Researcher: This site on a Penicillium CENP-V/GFA domain-containing protein mixes small hydrophobic patches with acidic loops and exposed backbone. How does a 76-residue minibinder cover the greasy parts while satisfying the polar groups beside them?

The target sequence is MTETYVTGTCLCQEIQYRIALPSSDTLPKVILCHCNNCKRNTGSGFSANIVVLQSQFKYTQGTPKVYTDRSDKGPAVLREFCPSCGTPLSSRTDDGSDDVAVKSGTLSEEDRARCSELGMEIFHHRKDGWIRGMEDVDVPRRNGSMAS

The starting binder is GKYESEDEVREAFEYAVEQNPEFKEYFSDPKRLEKAVRNSARKAELGAFSLPKDDPELAQKRVREQAQFTINLARQ

This is the structural model for those sequences.
């Protein structure tokens, strides 16, 4: 069996999840989102995500609460978080996409290290000026979403 | 581009299905095949999948892993 799994949890550990992956040599890369709502949702200069199919992702303990983040400019973003401790865990759009963006900071320490390669930055034109040191990594940098 | 096209991924999946009869039951449905191809091409775009041209055995191993994984997810 070549399948592997990565796991994560919220700050209080009441919510746990597992991500099924096809092998250990095809691990997802980190995608940074610089959009304003991601900054507010995570309390940081960006959100850091791994993107997998919804069928790969399962909450194994606890039930997150959902905040529907509506915008005039695109589909709503369904943001899942721990109702006890507030930790943002995942997000997805309501446009029929099969993707889920899992907040990589919520992976276990070991699994976060396994999935630590930068893969892409999105909404890059909104990057805060204090963020430096990543420009030398040769990855796609888009001023819109992953599809732009 | 830098990423495998859907056509390159489709060709690799079709070869893997042809060579591995255990995949044929699931992937003879063209909708299932096309979805798996699209999902794998999406993963390649995101850096989570590749078909190394200089190592065709590794490329086929990765396609077989994706194919089996797709079947396993569908059975859940």
């Amino acid at each position: 069996m070549t399948e592997t799994y990565v796991t994560g949890t919220c700050l209080c550990q009441e919510i746990q999840y597992r991500i099924a992956l096809p092998s250990s040599d095809t691990l997802p890369k980190v995608i940074l989102c610089h959009c304003n709502n991601c900054k507010r949702n995570t309390g940081s200069g960006f959100s850091a995500n791994i993107v997998v199919l919804q069928s790969q992702f399962k909450y194994t303990q606890g039930t997150p609460k959902v905040y529907t983040d509506r915008s005039d400019k695109g589909p709503a973003v369904l943001r899942e978080f721990c109702p006890s401790c507030g930790t943002p865990l995942s997000s997805r759009t309501d446009d029929g996409s099969d993707d889920v963006a899992v907040k990589s900071g919520t992976l276990s320490e070991e699994d976060r290290a396994r999935c630590s390669e930068l893969g892409m930055e999105i909404f890059h034109h909104r990057k805060d000026g204090w963020i430096r040191g990543m420009e030398d990594v040769d990855v796609p940098r888009r001023n819109g979403s992953m599809a732009s | 581009g830098k990423y495998e096209s859907e056509d390159e991924v489709r060709e690799a999946f079709e070869y893997a299905v042809e060579q591995n009869p255990e995949f044929k039951e699931y992937f003879s449905d063209p909708k299932r095949l096309e979805k798996a191809v699209r999902n794998s091409a999406r993963k390649a775009e995101l850096g989570a999948f590749s078909l190394p041209k200089d190592d065709p055995e590794l490329a086929q191993k990765r396609v077989r892993e994706q194919a089996q994984f797709t079947i396993n997810l569908a059975r859940q």

Modeller: It begins by laying its third and fourth helices against the site. All structures and effects on binding here are computed, not measured. Each round is compared with the current lead, initially the starting binder, and every change is to the binder.

Researcher: Does A48I damage the interface?

Modeller: Yes, predicted binding suffers. A48 sits in a binder loop, just grazing target T26, L27 and P28. With isoleucine there is no reliable bound pose, so a poor fit for the branched side chain is only a guess.

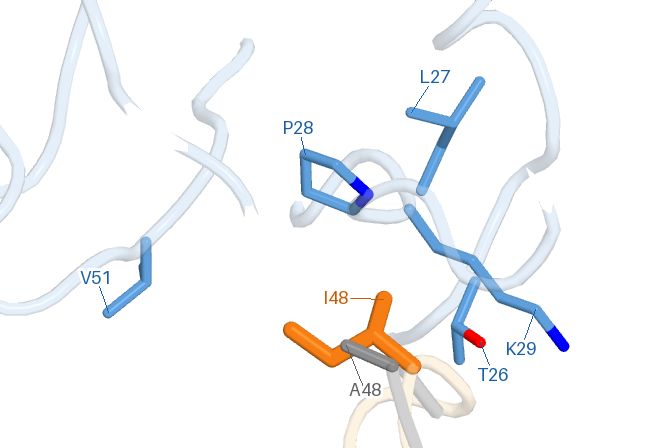
A48I near target T26, L27 and P28, with the old side chain gray, the new one orange and target residues blue. Each close-up shows one of several predicted models, with close polar atoms joined by dashes; the text goes by what most predictions agree on, which may be fewer bonds.

Researcher: Does E65T bind more tightly or more loosely?

Modeller: More loosely, in the prediction. E65, on helix 4, rests against target T2 and hydrogen-bonds to S23, despite the like charge of nearby D25. The variant cannot be placed with confidence. Threonine removes that repulsion but may be too short to keep the contacts.

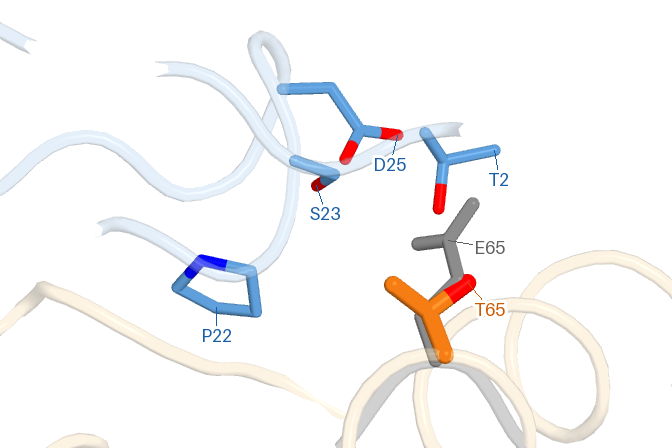
E65T laid onto the earlier pose, near target T2, S23 and D25.

Researcher: Tell me plainly whether K2H helps or harms.

Modeller: Neither, as modelled, so K2 stays. This loop residue only brushes target D138, and histidine finds no lasting contact, so there seems little to lose.

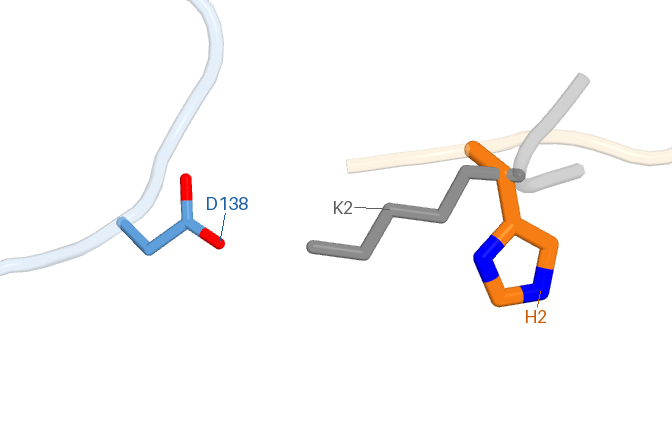
K2H beside target D138.

Researcher: Identify the impact of F69L.

Modeller: Predicted binding strength decreases. F69, on helix 4, lies against target E3, A20, L21, P22 and Q56. The leucine variant has no dependable pose; perhaps the interface as it stands needs the ring's larger surface.

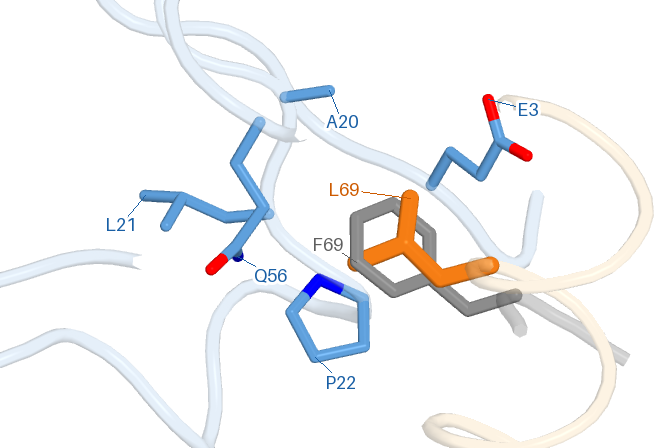
F69L among target E3, A20, L21, P22 and Q56.

Researcher: What would you expect from F69Q?

Modeller: Expect weaker binding. Again the pose is uncertain, but a polar amide is plausibly a poor substitute for a ring covering target A20, L21 and P22.

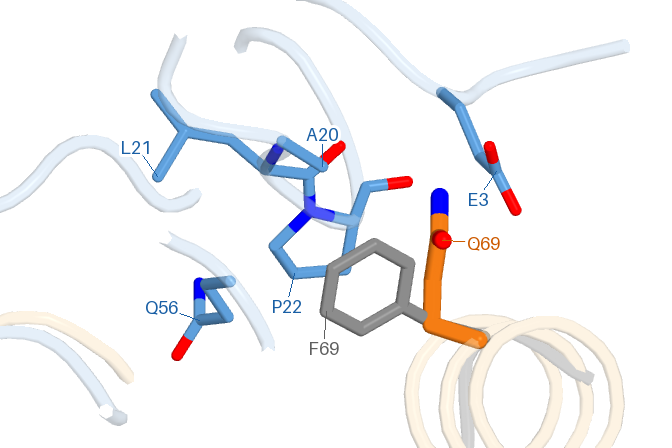
F69Q laid onto the earlier pose, near target A20, L21 and P22.

Researcher: Does K35Y damage the interface?

Modeller: Yes, binding is predicted to suffer. K35, on helix 3, forms a salt bridge with target D98. Tyrosine cannot supply that charge, which may be the cause, though no trustworthy pose shows what it does instead.

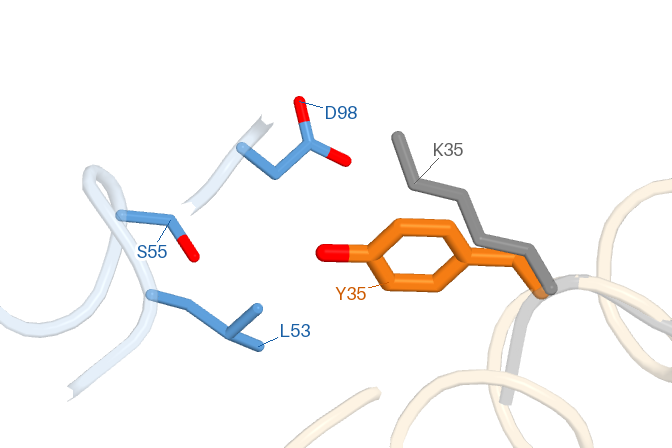
K35Y laid onto the earlier pose, near target L53, S55 and D98.

Researcher: Is K43M tighter or looser?

Modeller: Tighter, by prediction, and it becomes the current lead. On helix 3, K43 only skims target P22 and Q56, whereas methionine settles against P22. A flexible, uncharged chain probably suits the proline's nonpolar ring better.

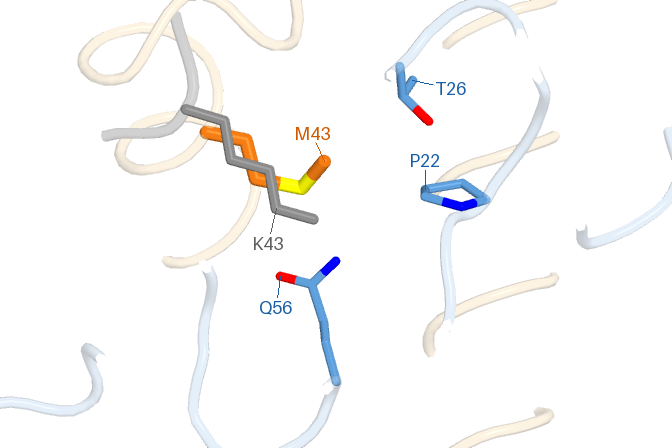
K43M near target P22, T26 and Q56.

Researcher: Does F69Y help or harm?

Modeller: It harms modelled binding. Tyrosine keeps most of the ring's contacts and hydrogen-bonds to the backbone of target A20, while target Q56 now meets binder M43 instead. But binder K35 loses its salt bridge to target D98, and binder N72 its hydrogen bond to target E3. Accommodating the hydroxyl may cost more than it earns.

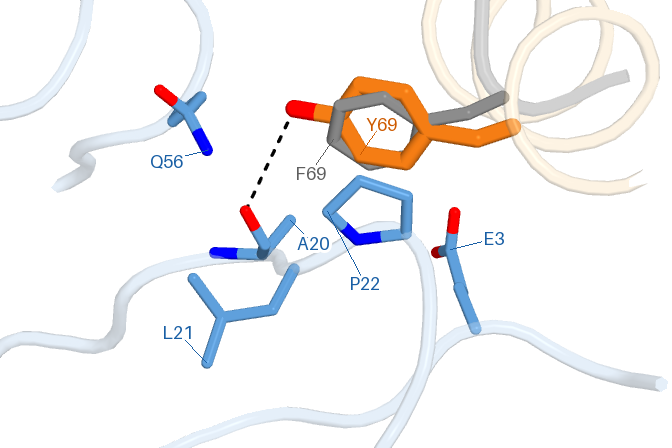
F69Y among target E3, A20, P22 and Q56.

Researcher: What is the impact of A48N?

Modeller: Computed binding strength increases, and the change is kept. Where alanine hardly reached the target, asparagine rests on P28 and hydrogen-bonds to the backbone of K29 and V51. Its amide offers bonds that neither alanine nor isoleucine can, a likely reason for the gain. Binder K61 also gains a salt bridge to target D25, and binder R62 meets target T26.

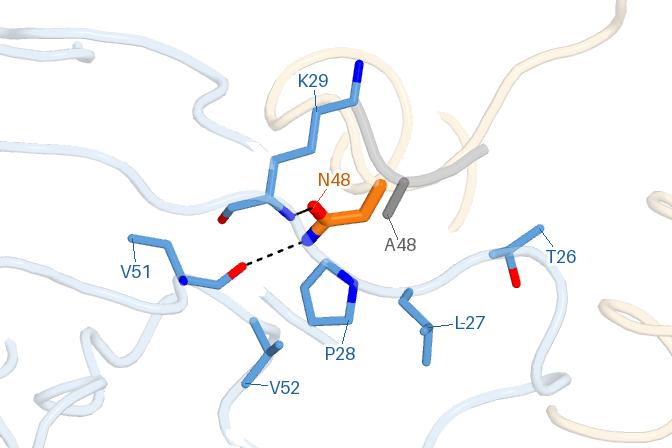
A48N near target P28, K29 and V51.

Researcher: What would you expect from A12L+F69L?

Modeller: Expect stronger binding; both join the current lead. Position 12, on helix 1, has no stable target contact before or after, and L69 touches the same residues as F69. Binder M43, F49 and E65 gain packing against target V52, T26 and P22 respectively, while binder N48 loses its bond to target K29. The binder may be seating differently. Since F69L alone hurt earlier, context seems to matter, but this round cannot separate the two changes.

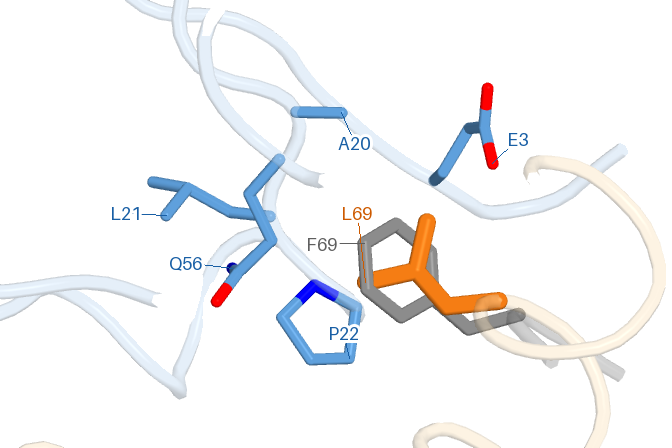
F69L among target E3, A20, L21, P22 and Q56.

Researcher: Does L69R damage the interface?

Modeller: Yes, predicted binding suffers badly, and no convincing pose emerges. Leucine covers target A20, L21 and P22, where a long, charged side chain is probably costly to bury, even with target E3 nearby.

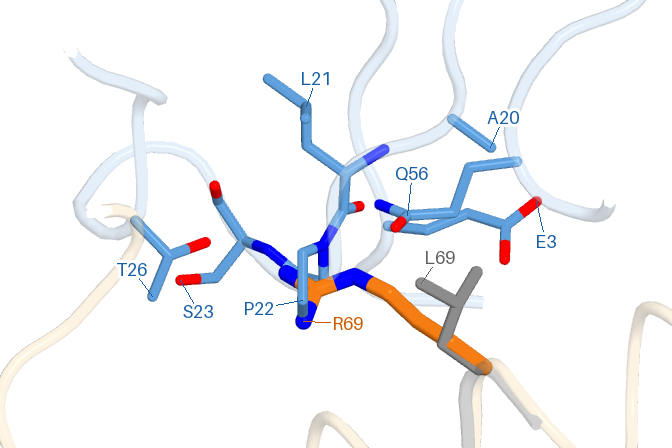
L69R laid onto the earlier pose, near target E3, A20, L21 and P22.

Researcher: Does N39Q+R42F bind more tightly or more loosely?

Modeller: Neither; it is predicted to bind about as well, and the pair is not kept. On helix 3, Q39 retains the contact with target L53 and reaches D98 with a hydrogen bond. F42 leans on target D99, giving up arginine's salt bridge there and its bond to the M146 backbone. Binder N48 regains its bond to target K29. Gains and losses may cancel.

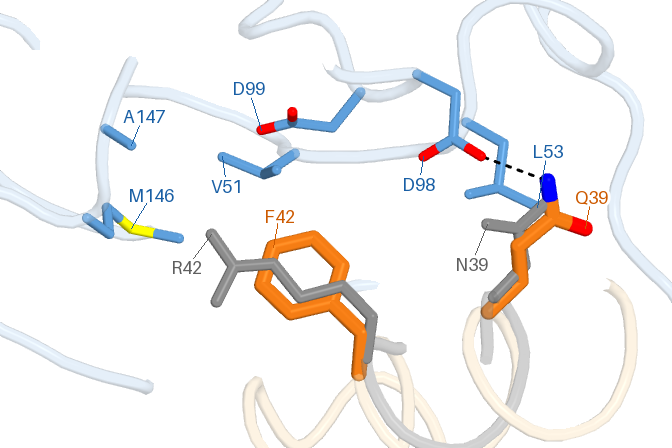
N39Q+R42F near target L53, D98, D99 and M146.

Researcher: Does N39Q+L73I help or harm?

Modeller: It helps, as modelled, and both are carried forward. Q39 again adds packing and a hydrogen bond to target D98, this time with binder R42 intact. I73, on helix 4, touches target S55 and Q56 just as leucine did. Glutamine's extra reach is a plausible explanation, but neither change is tested alone.

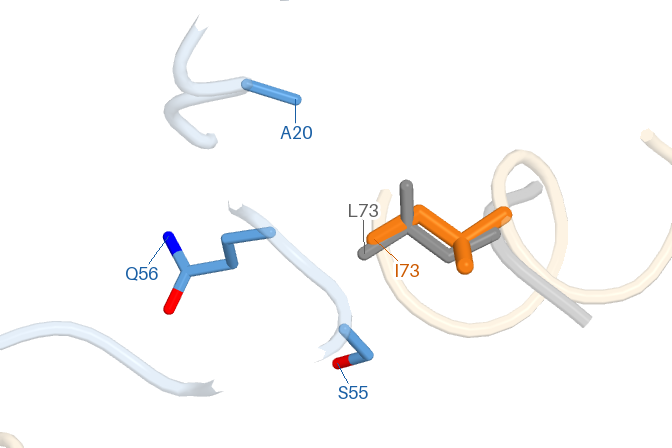
L73I near target A20, S55 and Q56.

Researcher: Identify the impact of R42F+L69F.

Modeller: Predicted binding strength falls sharply. F42 trades the salt bridge with target D99 for packing against V51 and D99, and F69 adds target Q56 to leucine's contacts. Meanwhile binder Q39, R62 and E65 lose packing against target D98, T26 and P22 respectively. The two rings together may disturb how both helices sit.

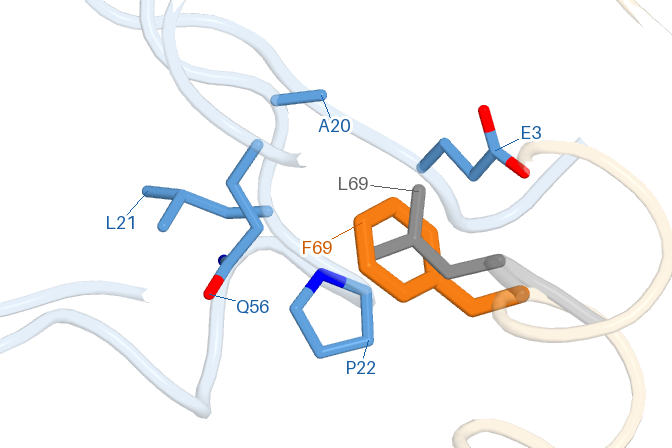
L69F among target E3, A20, L21, P22 and Q56.

Researcher: What would you expect from V17I+L69F?

Modeller: Expect weaker binding. Position 17, on helix 1, makes no persistent target contact either way. F69 again reaches target Q56, but binder R62, E65 and I73 come away from target T26, P22 and S55 respectively, perhaps displaced by the ring.

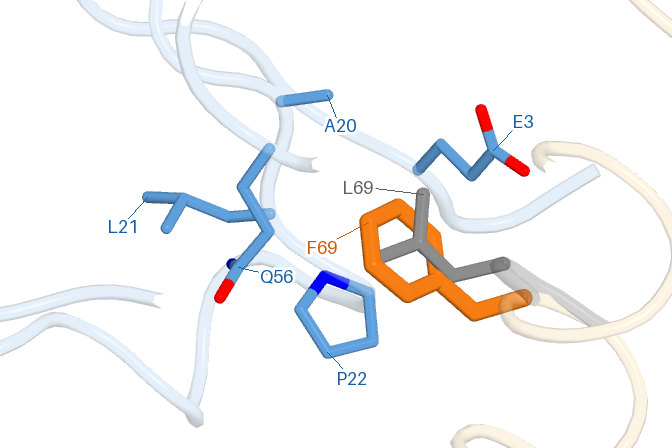
L69F beside target A20, L21, P22 and Q56.

Researcher: Does E65R damage the interface?

Modeller: Yes, computed binding suffers. Arginine lies against target P22 and S23 but lacks glutamate's hydrogen bond to S23, and binder K61 loses its salt bridge to target D25. Together with E65T, this suggests that glutamate's hydrogen bond matters more than removing a negative charge near D25.

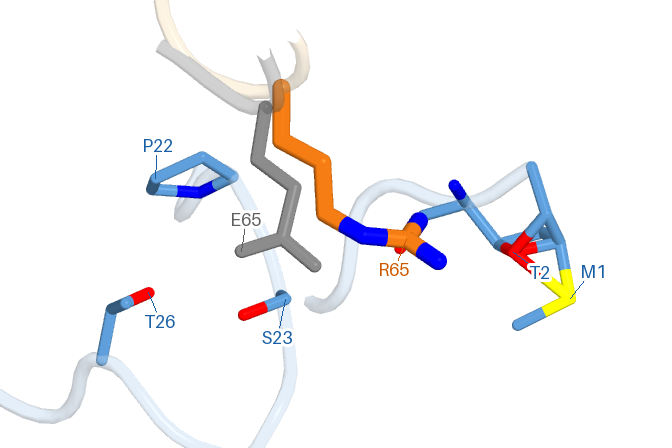
E65R near target T2, P22 and S23.

Researcher: Is L69F alone tighter or looser?

Modeller: Looser, in the prediction. The ring gains target Q56, while binder I73 loses target S55 and Q56, and binder E65 loses target P22. This isolates a preference for leucine in the current lead, possibly because phenylalanine crowds its neighbours. It also suggests that R42F deepened the loss when paired with L69F.

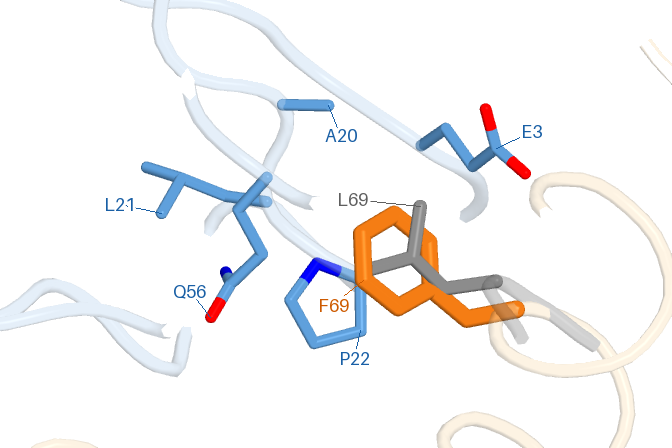
L69F with target E3, A20, P22 and Q56.

Researcher: Does P21E+L69F help or harm?

Modeller: It harms predicted binding. Binder position 21, on helix 2, holds no steady target contact with either residue. F69 adds target Q56, but binder K61, R62 and E65 lose their contacts with target D25, T26 and P22 respectively. The outcome resembles L69F alone, with no sign that P21E compensates.

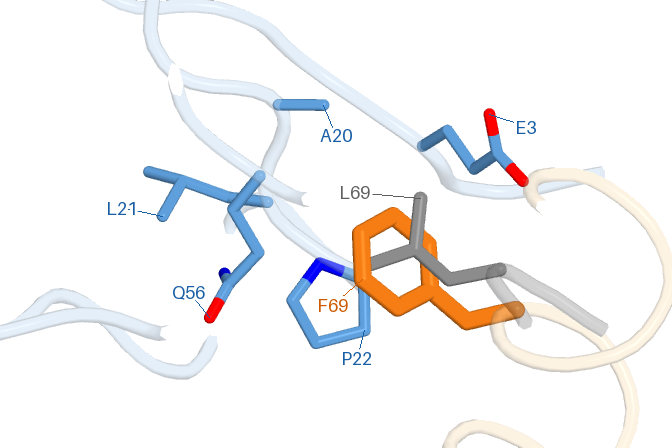
L69F near target A20, L21, P22 and Q56.

Researcher: Which design comes out best overall?

Modeller: The one carrying A12L+N39Q+K43M+A48N+F69L+L73I. It is predicted to bind far better than the start, with a confidently modelled interface.

Its sequence is GKYESEDEVRELFEYAVEQNPEFKEYFSDPKRLEKAVRQSARMAELGNFSLPKDDPELAQKRVREQAQLTINIARQ

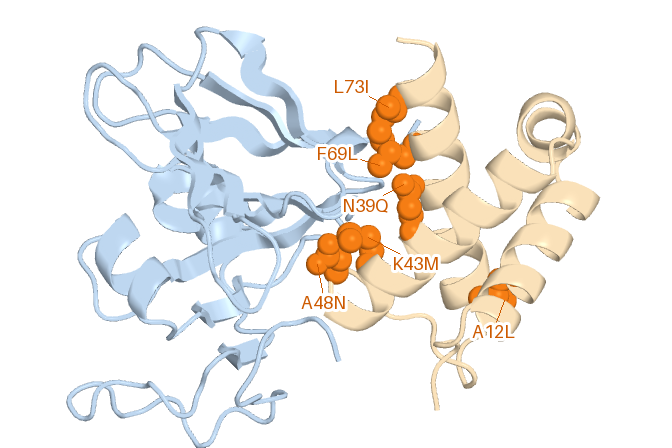
The final complex, with the target pale blue, the binder pale orange and side chains that differ from the start as orange spheres.

Researcher: So what does this target want from a binder?

Modeller: The predictions favor moderately sized hydrophobic side chains bordered by polar partners. Binder position 69 needs a nonpolar group over target A20, L21 and P22, with its size depending on context: phenylalanine at the start, leucine in the final setting. Binder M43 and L46 cover the target strand from V51 to L53, while binder F49 meets target T26 and binder I73 meets target S55 and Q56.

Around these, the predictions favor an amide at binder position 48 to bond with target backbone, and glutamate at 65 for target S23. The best design also pairs binder Q39, R42, K61 and N72 with the target's acidic D98, D99, D25 and E3 respectively. The predictions argue against polar or charged groups at 69, isoleucine at 48, tyrosine in place of K35, threonine or arginine at 65, and rings at 42 and 69 together. Judge each new contact alongside whatever its neighbours lose.